An arginine on one of the target's helices forms the center of this binding site, with a glutamine a turn away and a hydrophobic patch nearby. The target is a methylated-DNA-[protein]-cysteine S-methyltransferase DNA binding domain-containing protein, possibly just one domain of it, and the binder is a nanobody. None of these nanobodies has been made or assayed, so every structure and binding effect is a computed prediction.

Target sequence: MEQGTFTDQVYQVVARIPYGRVATYGQIAFFIGAPRSARQVGNALSHTPSFLSLPCHRVVNRLGRTAPGWTEQRRLLEGEGVSFRENGTVDLARSLWRPEE

Starting nanobody: DVQLQESGGGSVQAGGSLTLSCTASGLNVSITVMGWYRQAPGKERELIATILNNGITFYKDSVQGRFIITRDNTGDNTKSTVTLQMNRLKPEDTAVYYCNTVDTRRGRETWGQGTRVTVSS

A model of the two together, with the target as the first chain:
């Protein structure tokens, strides 16, 4: 499977993450039919071209941690009303995107 | 530029069915995600159904099992028709329904004009 096709599927799911919600890398991998590929989802998003206006800031890891080195991600999420716990992770119980809920 | 034409709204009694259609042109089918939002009076607009270019779908729980989204990508890779079959309609499904596309390479979002659906008890 070519890397560009996988990356396009990742982008299509990311485009649907609602304002004020987050998705995990594993959740995105599940939705594109590659449930074991969460690391590869992370790689695709770490190389997202700056000209894409996709809401990549809405993606966090399974513990709700923001991307290392992206200091603005928390600010962007808080501006959307996403709550953070005291340990600096997103409160997934409140903010996780549940498209089938 | 992507252009959308919506059709299929109207009034129906509870338990009835309606089909919404959205024809999109000027898009790149392989990188464009499509779907439907709705906005009930006094409520925020909500995403209810999504379909990826490869046919993978996901639905809001309130419509799961009653609504079916399908996508017909015509052969020239620049046009797609998305259909929302709405079954067992309830008064709470009353809303304006919007077709939406996102070109994921440019991040460009396009919205339909909105199609009113009214479900009476």

Residues are numbered sequentially along each chain, not by an antibody scheme. At the start, the target's Arg16 is surrounded by the binder's Val33, Leu47 and Thr50, and forms hydrogen bonds with the binder's Asn100 and Met34 backbone. The target's Gln12 bonds to the binder's Ser30 backbone and Asn53. To one side, the binder's Ile56 and Phe58 cover the target's Ile32 and Phe31; to the other, the binder's Arg105 pairs with the target's Asp8. Each round makes its swaps in the binder, starting from the best design so far.

## Round 1: Position 35

What happens when Gly35, in CDR1, is changed to Arg? The variant is predicted to bind far more weakly, and the starting design stays. Gly35 only grazes the target's Arg16, and with arginine in its place the nanobody has no reliable modelled position. A long, positive side chain probably both crowds and repels the target's arginine.

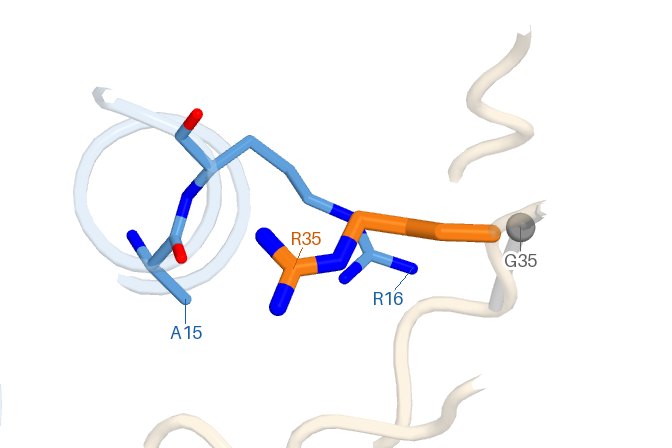
Gly35 to Arg, laid onto the earlier pose near the target's Ala15 and Arg16, with the old side chain in gray, the new one in orange and target residues in blue. Here and below, any dashes link polar atoms that lie close in one sampled model; the description keeps to bonds found in a majority of the models.

## Round 2: Position 59

How does Tyr59 to Glu, in CDR2, fare? It is computed to be strongly unfavorable and is dropped. Tyr59 lies at the edge of the interface, brushing the target's Pro99 and Glu100, while the glutamate variant settles into no convincing complex. Repulsion from the target's Glu100 may contribute, though such faint contact is thin evidence.

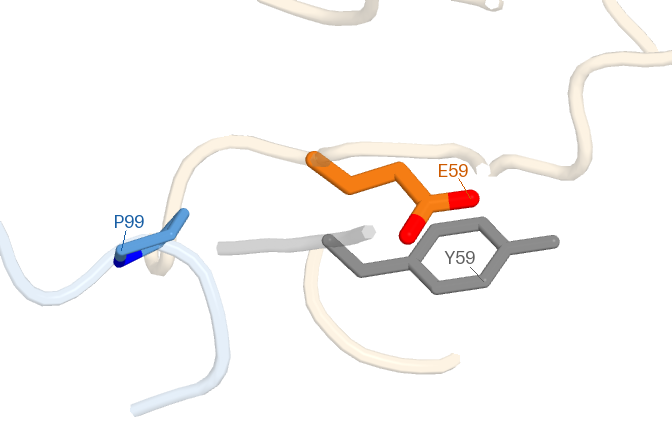
Tyr59 to Glu, with the target's Pro99.

## Round 3: Position 59 again

And if the swap is Tyr59 to His? Predicted binding is again much weaker, so tyrosine stays. The light touch on the target's Pro99 and Glu100 gives way to an uncertain placement. Histidine is aromatic and mostly neutral, so negative charge cannot account for both results at this position, and the contacts offer no shared explanation.

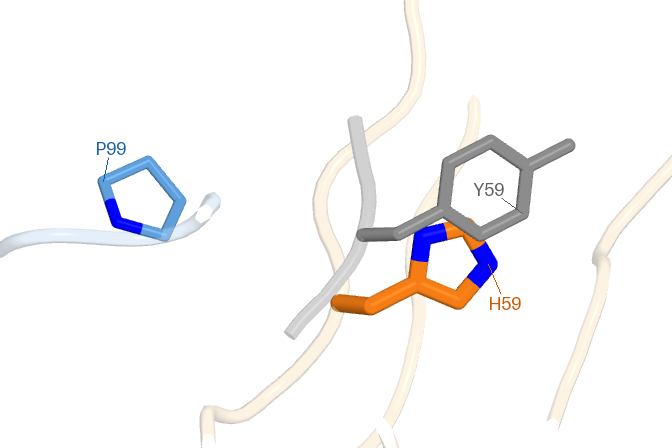
Tyr59 to His, with the target's Pro99.

## Round 4: Position 100

What does Asn100 to Asp do in CDR3? This variant is predicted to bind far more tightly and becomes the best design so far. The asparagine's hydrogen bond to the target's Arg16 becomes a salt bridge. Aspartate has nearly the same shape as asparagine, so it likely adds charge attraction without disturbing the fit. An arginine enclosed by binder side chains loses access to water, which should make a negative partner especially valuable.

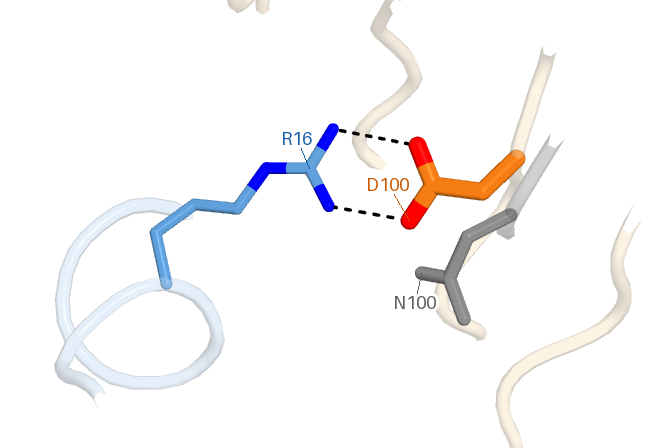
Asn100 to Asp, with the target's Arg16.

## Round 5: Positions 56 and 108

What follows from Ile56 to Met in CDR2 together with Arg108 to Glu in CDR3? The pair is computed to be highly unfavorable, and neither swap is kept. Ile56 rests against the target's Ile32, whereas Arg108 has no lasting contact with the target. The variant cannot be placed with confidence. Flexible methionine may fit the hydrophobic patch less well, or the charge reversal may unsettle CDR3; this round cannot separate the two.

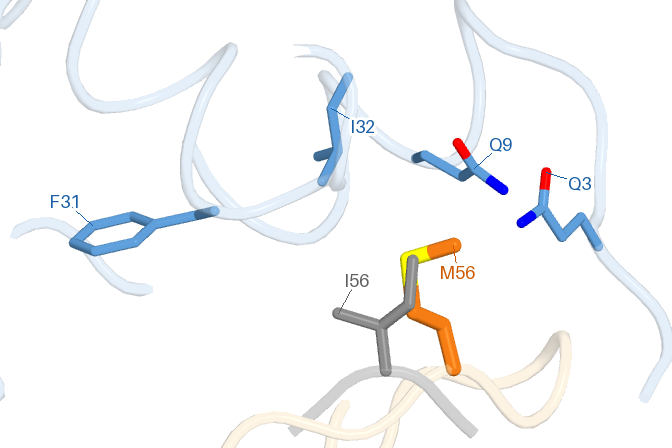
Ile56 to Met, with the target's Gln3, Gln9, Phe31 and Ile32.

## Round 6: Positions 34 and 52

How does the design respond to Met34 to Leu in CDR1 plus Leu52 to Phe in CDR2? It is predicted to bind much more weakly, and both are discarded. Met34 bonds to the target's Arg16 through its backbone, and the binder's Leu52 now nestles against the target's Gln9, Gln12 and Val13. No dependable binding mode remains after the swaps. Leucine could in principle make the same backbone bond, so the bulkier ring at 52 is a suspect, although either change could be responsible.

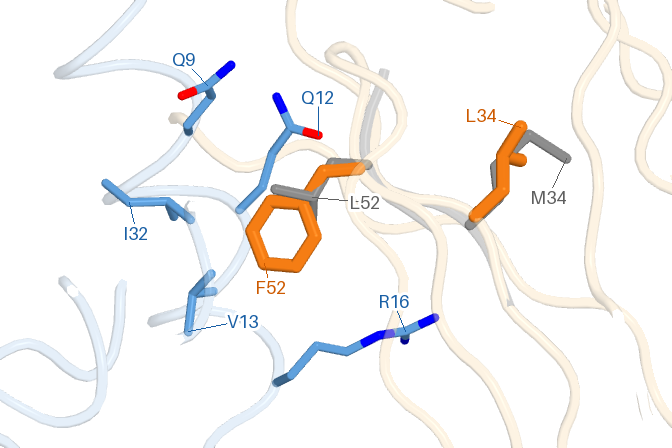
Leu52 to Phe and Met34 to Leu, laid onto the earlier pose beside the target's Gln9, Gln12, Val13, Arg16 and Ile32.

## Round 7: Positions 30 and 54

What comes of Ser30 to Arg in CDR1 with Asn54 to Asp in CDR2? The combination is computed to be very unfavorable and is set aside. Ser30 has a backbone hydrogen bond to the target's Gln12, and Asn54 skims the target's Gln9; the variant's position on the target is unresolved. Both swaps put charge near neutral glutamines, which offer no salt bridge in return. That may be the cost, but neither swap is tested alone.

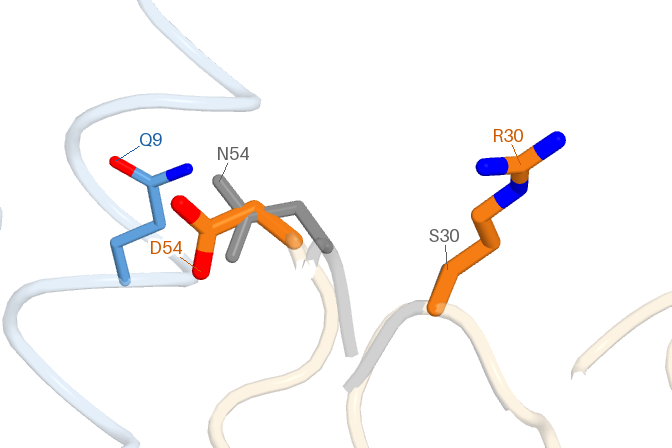
Ser30 to Arg and Asn54 to Asp, laid onto the earlier pose with the target's Gln9.

## Round 8: Positions 52 and 58

What is the effect of Leu52 to Ala and Phe58 to Leu, both in CDR2? Binding is predicted to be far weaker, so the best design so far is unchanged. The binder's Leu52 lies along the target's Gln9, Gln12 and Val13, and Phe58 meets its Arg16, Phe31, Trp97 and Pro99. With both side chains smaller, no trustworthy complex emerges. Lost hydrophobic packing is a plausible cause, though its division between the two positions is unknown.

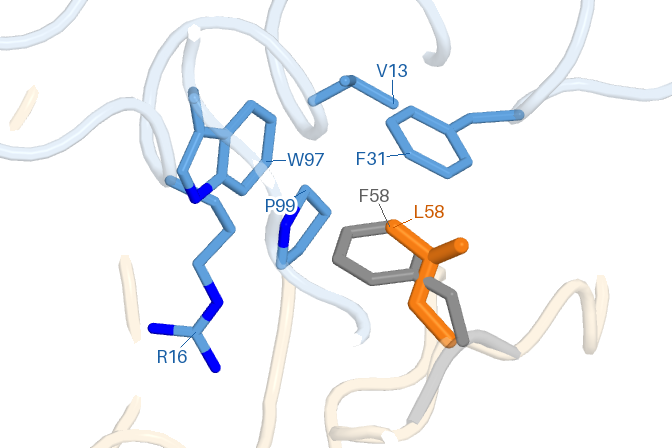
Phe58 to Leu, laid onto the earlier pose among the target's Val13, Arg16, Phe31, Trp97 and Pro99.

## Round 9: Position 33

Where does Val33 to Pro, in CDR1, lead? The swap is computed to be sharply unfavorable, and valine stays. Val33 sits against the target's Gln12 and Arg16, and the proline variant finds no clear seat. Proline restricts the backbone and removes its amide hydrogen, which could distort the stretch where the binder's Met34 bonds to Arg16.

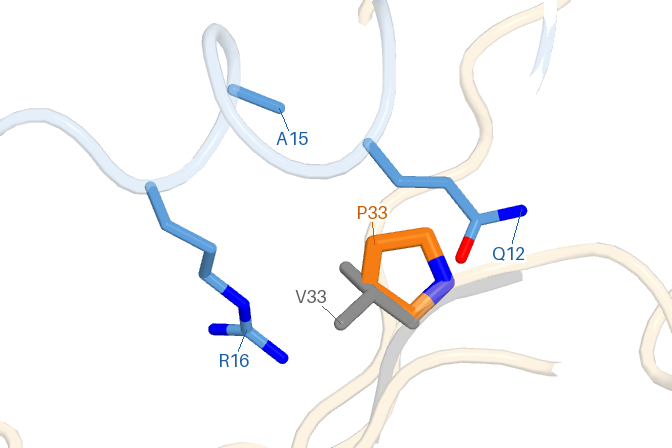
Val33 to Pro, with the target's Gln12, Ala15 and Arg16.

## Round 10: Positions 31 and 59

How do Ile31 to Thr in CDR1 and Tyr59 to Arg in CDR2 fare together? The variant is predicted to bind more tightly, and both swaps enter the best design so far. Before and after, position 31 only grazes the target's Asp8 and Gln12, and position 59 its Pro99 and Glu100. The new contact is next door, where the binder's Phe58 reaches the target's Glu100. Arginine may suit the target's acidic tail, and threonine the polar surroundings of Asp8, but no new salt bridge appears and neither swap can take the credit alone.

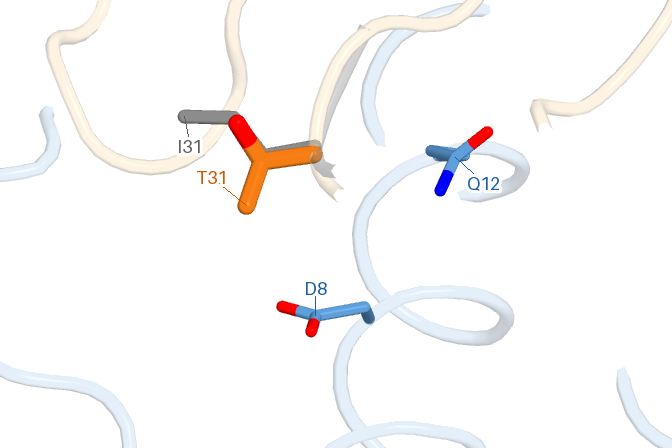
Ile31 to Thr, with the target's Asp8 and Gln12.

## Round 11: Position 102

What does Val102 to His bring to CDR3? It is computed to be strongly unfavorable and is not kept. Valine makes only glancing contact with the target's Ala15 and Arg16, whereas histidine bonds to the Arg16 backbone and leans on Arg16 and Trp97. Elsewhere, however, the binder's Ser30 and Leu52 lose their contacts with the target's Gln12, and Phe58 loses the target's Glu100. The larger side chain seems to gain local contacts by shifting the rest of the nanobody.

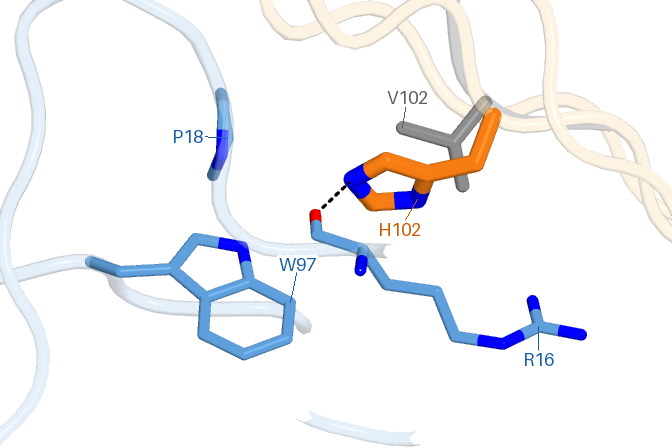
Val102 to His, with the old binder laid onto the new pose beside the target's Arg16, Pro18 and Trp97.

## Round 12: Positions 35 and 53

What about Gly35 to Asn in CDR1 with Asn53 to Gly in CDR2? Much weaker binding is predicted, and both are rejected. Gly35 lies just within reach of the target's Arg16, while Asn53 holds the target's Gln12 through backbone and side-chain hydrogen bonds. The variant has no well-defined placement. Glycine at 53 gives up the side-chain bond, and asparagine at 35 may crowd the site, as arginine may have done there. Either could suffice.

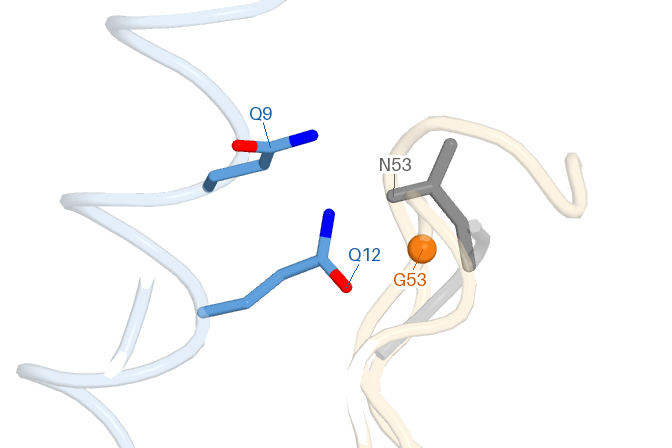
Asn53 to Gly, laid onto the earlier pose with the target's Gln9 and Gln12.

## Round 13: Position 52

How does Leu52 to Phe do on its own? It is predicted to bind far more weakly, so leucine remains. Leucine's fit against the target's Gln9, Gln12 and Val13 is replaced by no credible arrangement. The ring is thus enough to cause a large loss without the Met34 swap of round 6, probably because it is too bulky or rigid for this face of the helix.

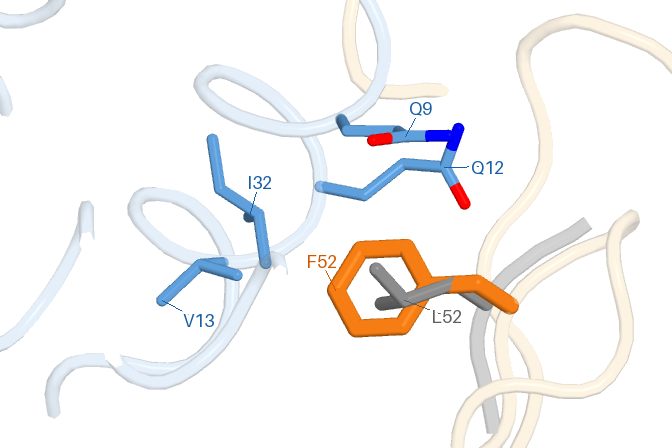
Leu52 to Phe, laid onto the earlier pose near the target's Gln9, Gln12, Val13 and Ile32.

## Round 14: Position 100 again

What happens on changing Asp100 back to Asn? The reversal is computed to be highly unfavorable, and aspartate is retained. The salt bridge to the target's Arg16 reverts to a hydrogen bond. The binder's framework residue Tyr37 gains a hydrogen bond to Arg16, but its Leu52 loses the target's Gln9 and its Phe58 loses the target's Glu100. Together with round 4, this suggests that neutral hydrogen bonds do not substitute for a negative charge here.

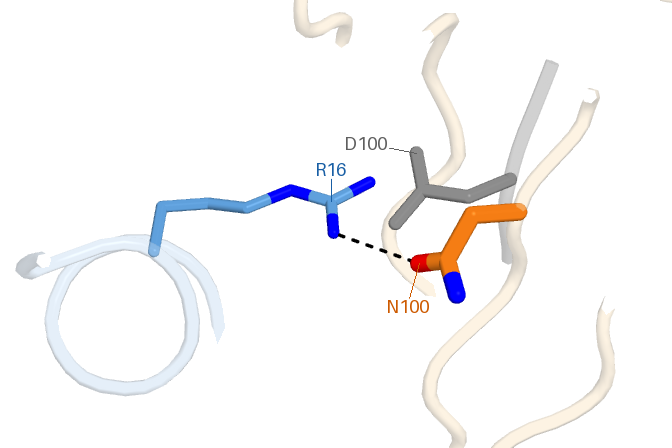
Asp100 to Asn, with the target's Arg16.

## Round 15: Positions 58 and 59

What results from Phe58 to Arg with Arg59 to Tyr? The design is predicted to bind much more weakly, and neither swap is carried forward. Phe58 contacts the target's Arg16, Phe31, Trp97, Pro99 and Glu100, with Arg59 at the fringe by the last two. The variant's docking is too uncertain to read. Tyr59 is compatible with a well-defined complex in earlier designs, so suspicion leans toward a positive charge in a largely hydrophobic spot near Arg16, though losing Arg59 may also matter.

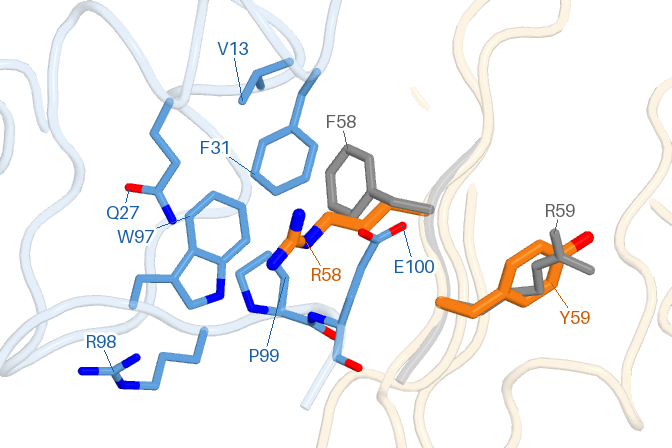
Phe58 to Arg and Arg59 to Tyr, laid onto the earlier pose among target residues including Phe31, Trp97, Pro99 and Glu100.

## Round 16: Position 58

What does Phe58 to Ile do alone? The variant is predicted to bind more tightly and becomes the best design so far. Isoleucine keeps contact with the target's Phe31, Pro99 and Glu100 but gives up Arg16 and Trp97. The binder's Tyr37 gains a hydrogen bond to Arg16, while its Leu52 loses the target's Gln9. A compact hydrophobic side chain may cover the patch while leaving Arg16 room for polar partners. Position 58 evidently needs no ring, which casts more suspicion on Ala52 in round 8, although leucine and isoleucine need not behave alike.

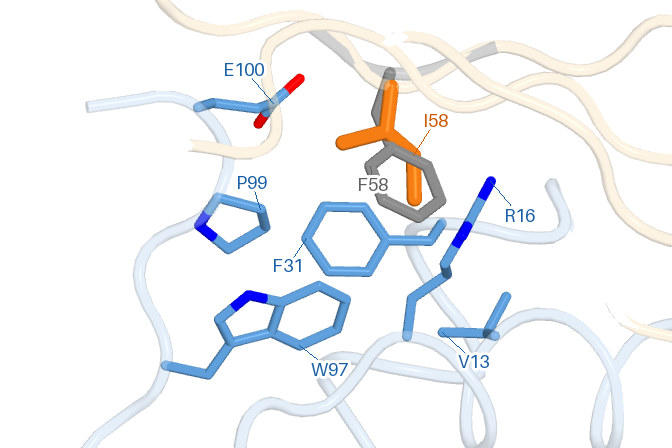
Phe58 to Ile, with the target's Val13, Arg16, Phe31, Trp97, Pro99 and Glu100.

## What this target wants

The best design overall carries Ile31 to Thr, Phe58 to Ile, Tyr59 to Arg and Asn100 to Asp. It is predicted to bind far more tightly than the start, with a confidently modelled interface.

Final nanobody: DVQLQESGGGSVQAGGSLTLSCTASGLNVSTTVMGWYRQAPGKERELIATILNNGITIRKDSVQGRFIITRDNTGDNTKSTVTLQMNRLKPEDTAVYYCDTVDTRRGRETWGQGTRVTVSS

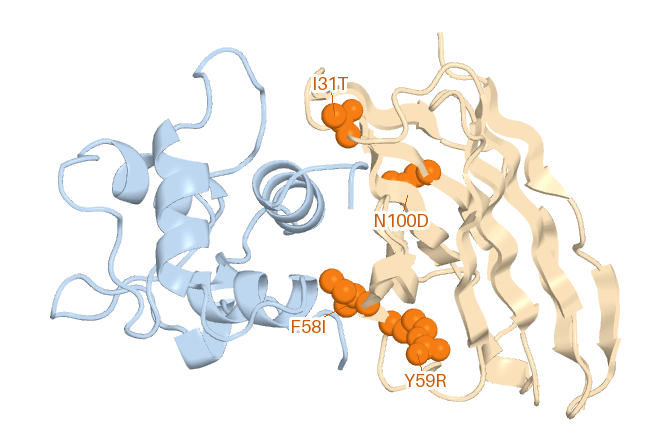
The final complex, with the target in pale blue, the binder in pale orange and side chains that differ from the start as orange spheres.

Above all, the predictions favor a negative partner for the target's Arg16. The binder's Asp100 supplies it, supported by hydrogen bonds from Tyr37 and the Met34 backbone and by packing from Val33, Leu47 and Thr50. The target's Gln12 is held by the binder's Asn53 and Ser30 backbone.

Medium-sized aliphatic side chains are favored across CDR2: Leu52 against the target's Gln12 and Val13, Ile56 against its Ile32, and Ile58 against its Phe31 and Pro99. Thr31 and Arg59 are favored as a pair at the binder's rim. The contacts of the binder's Asp61 with the target's Glu100, Thr104 with Tyr11, and Arg105 with Asp8 persist, though no swap tests them.

The predictions argue against a neutral amide at binder position 100, phenylalanine at 52, proline at 33, arginine at 35, histidine at 102, and glutamate or histidine at 59. They favor matching charge and size at the existing site over adding contacts that disturb it.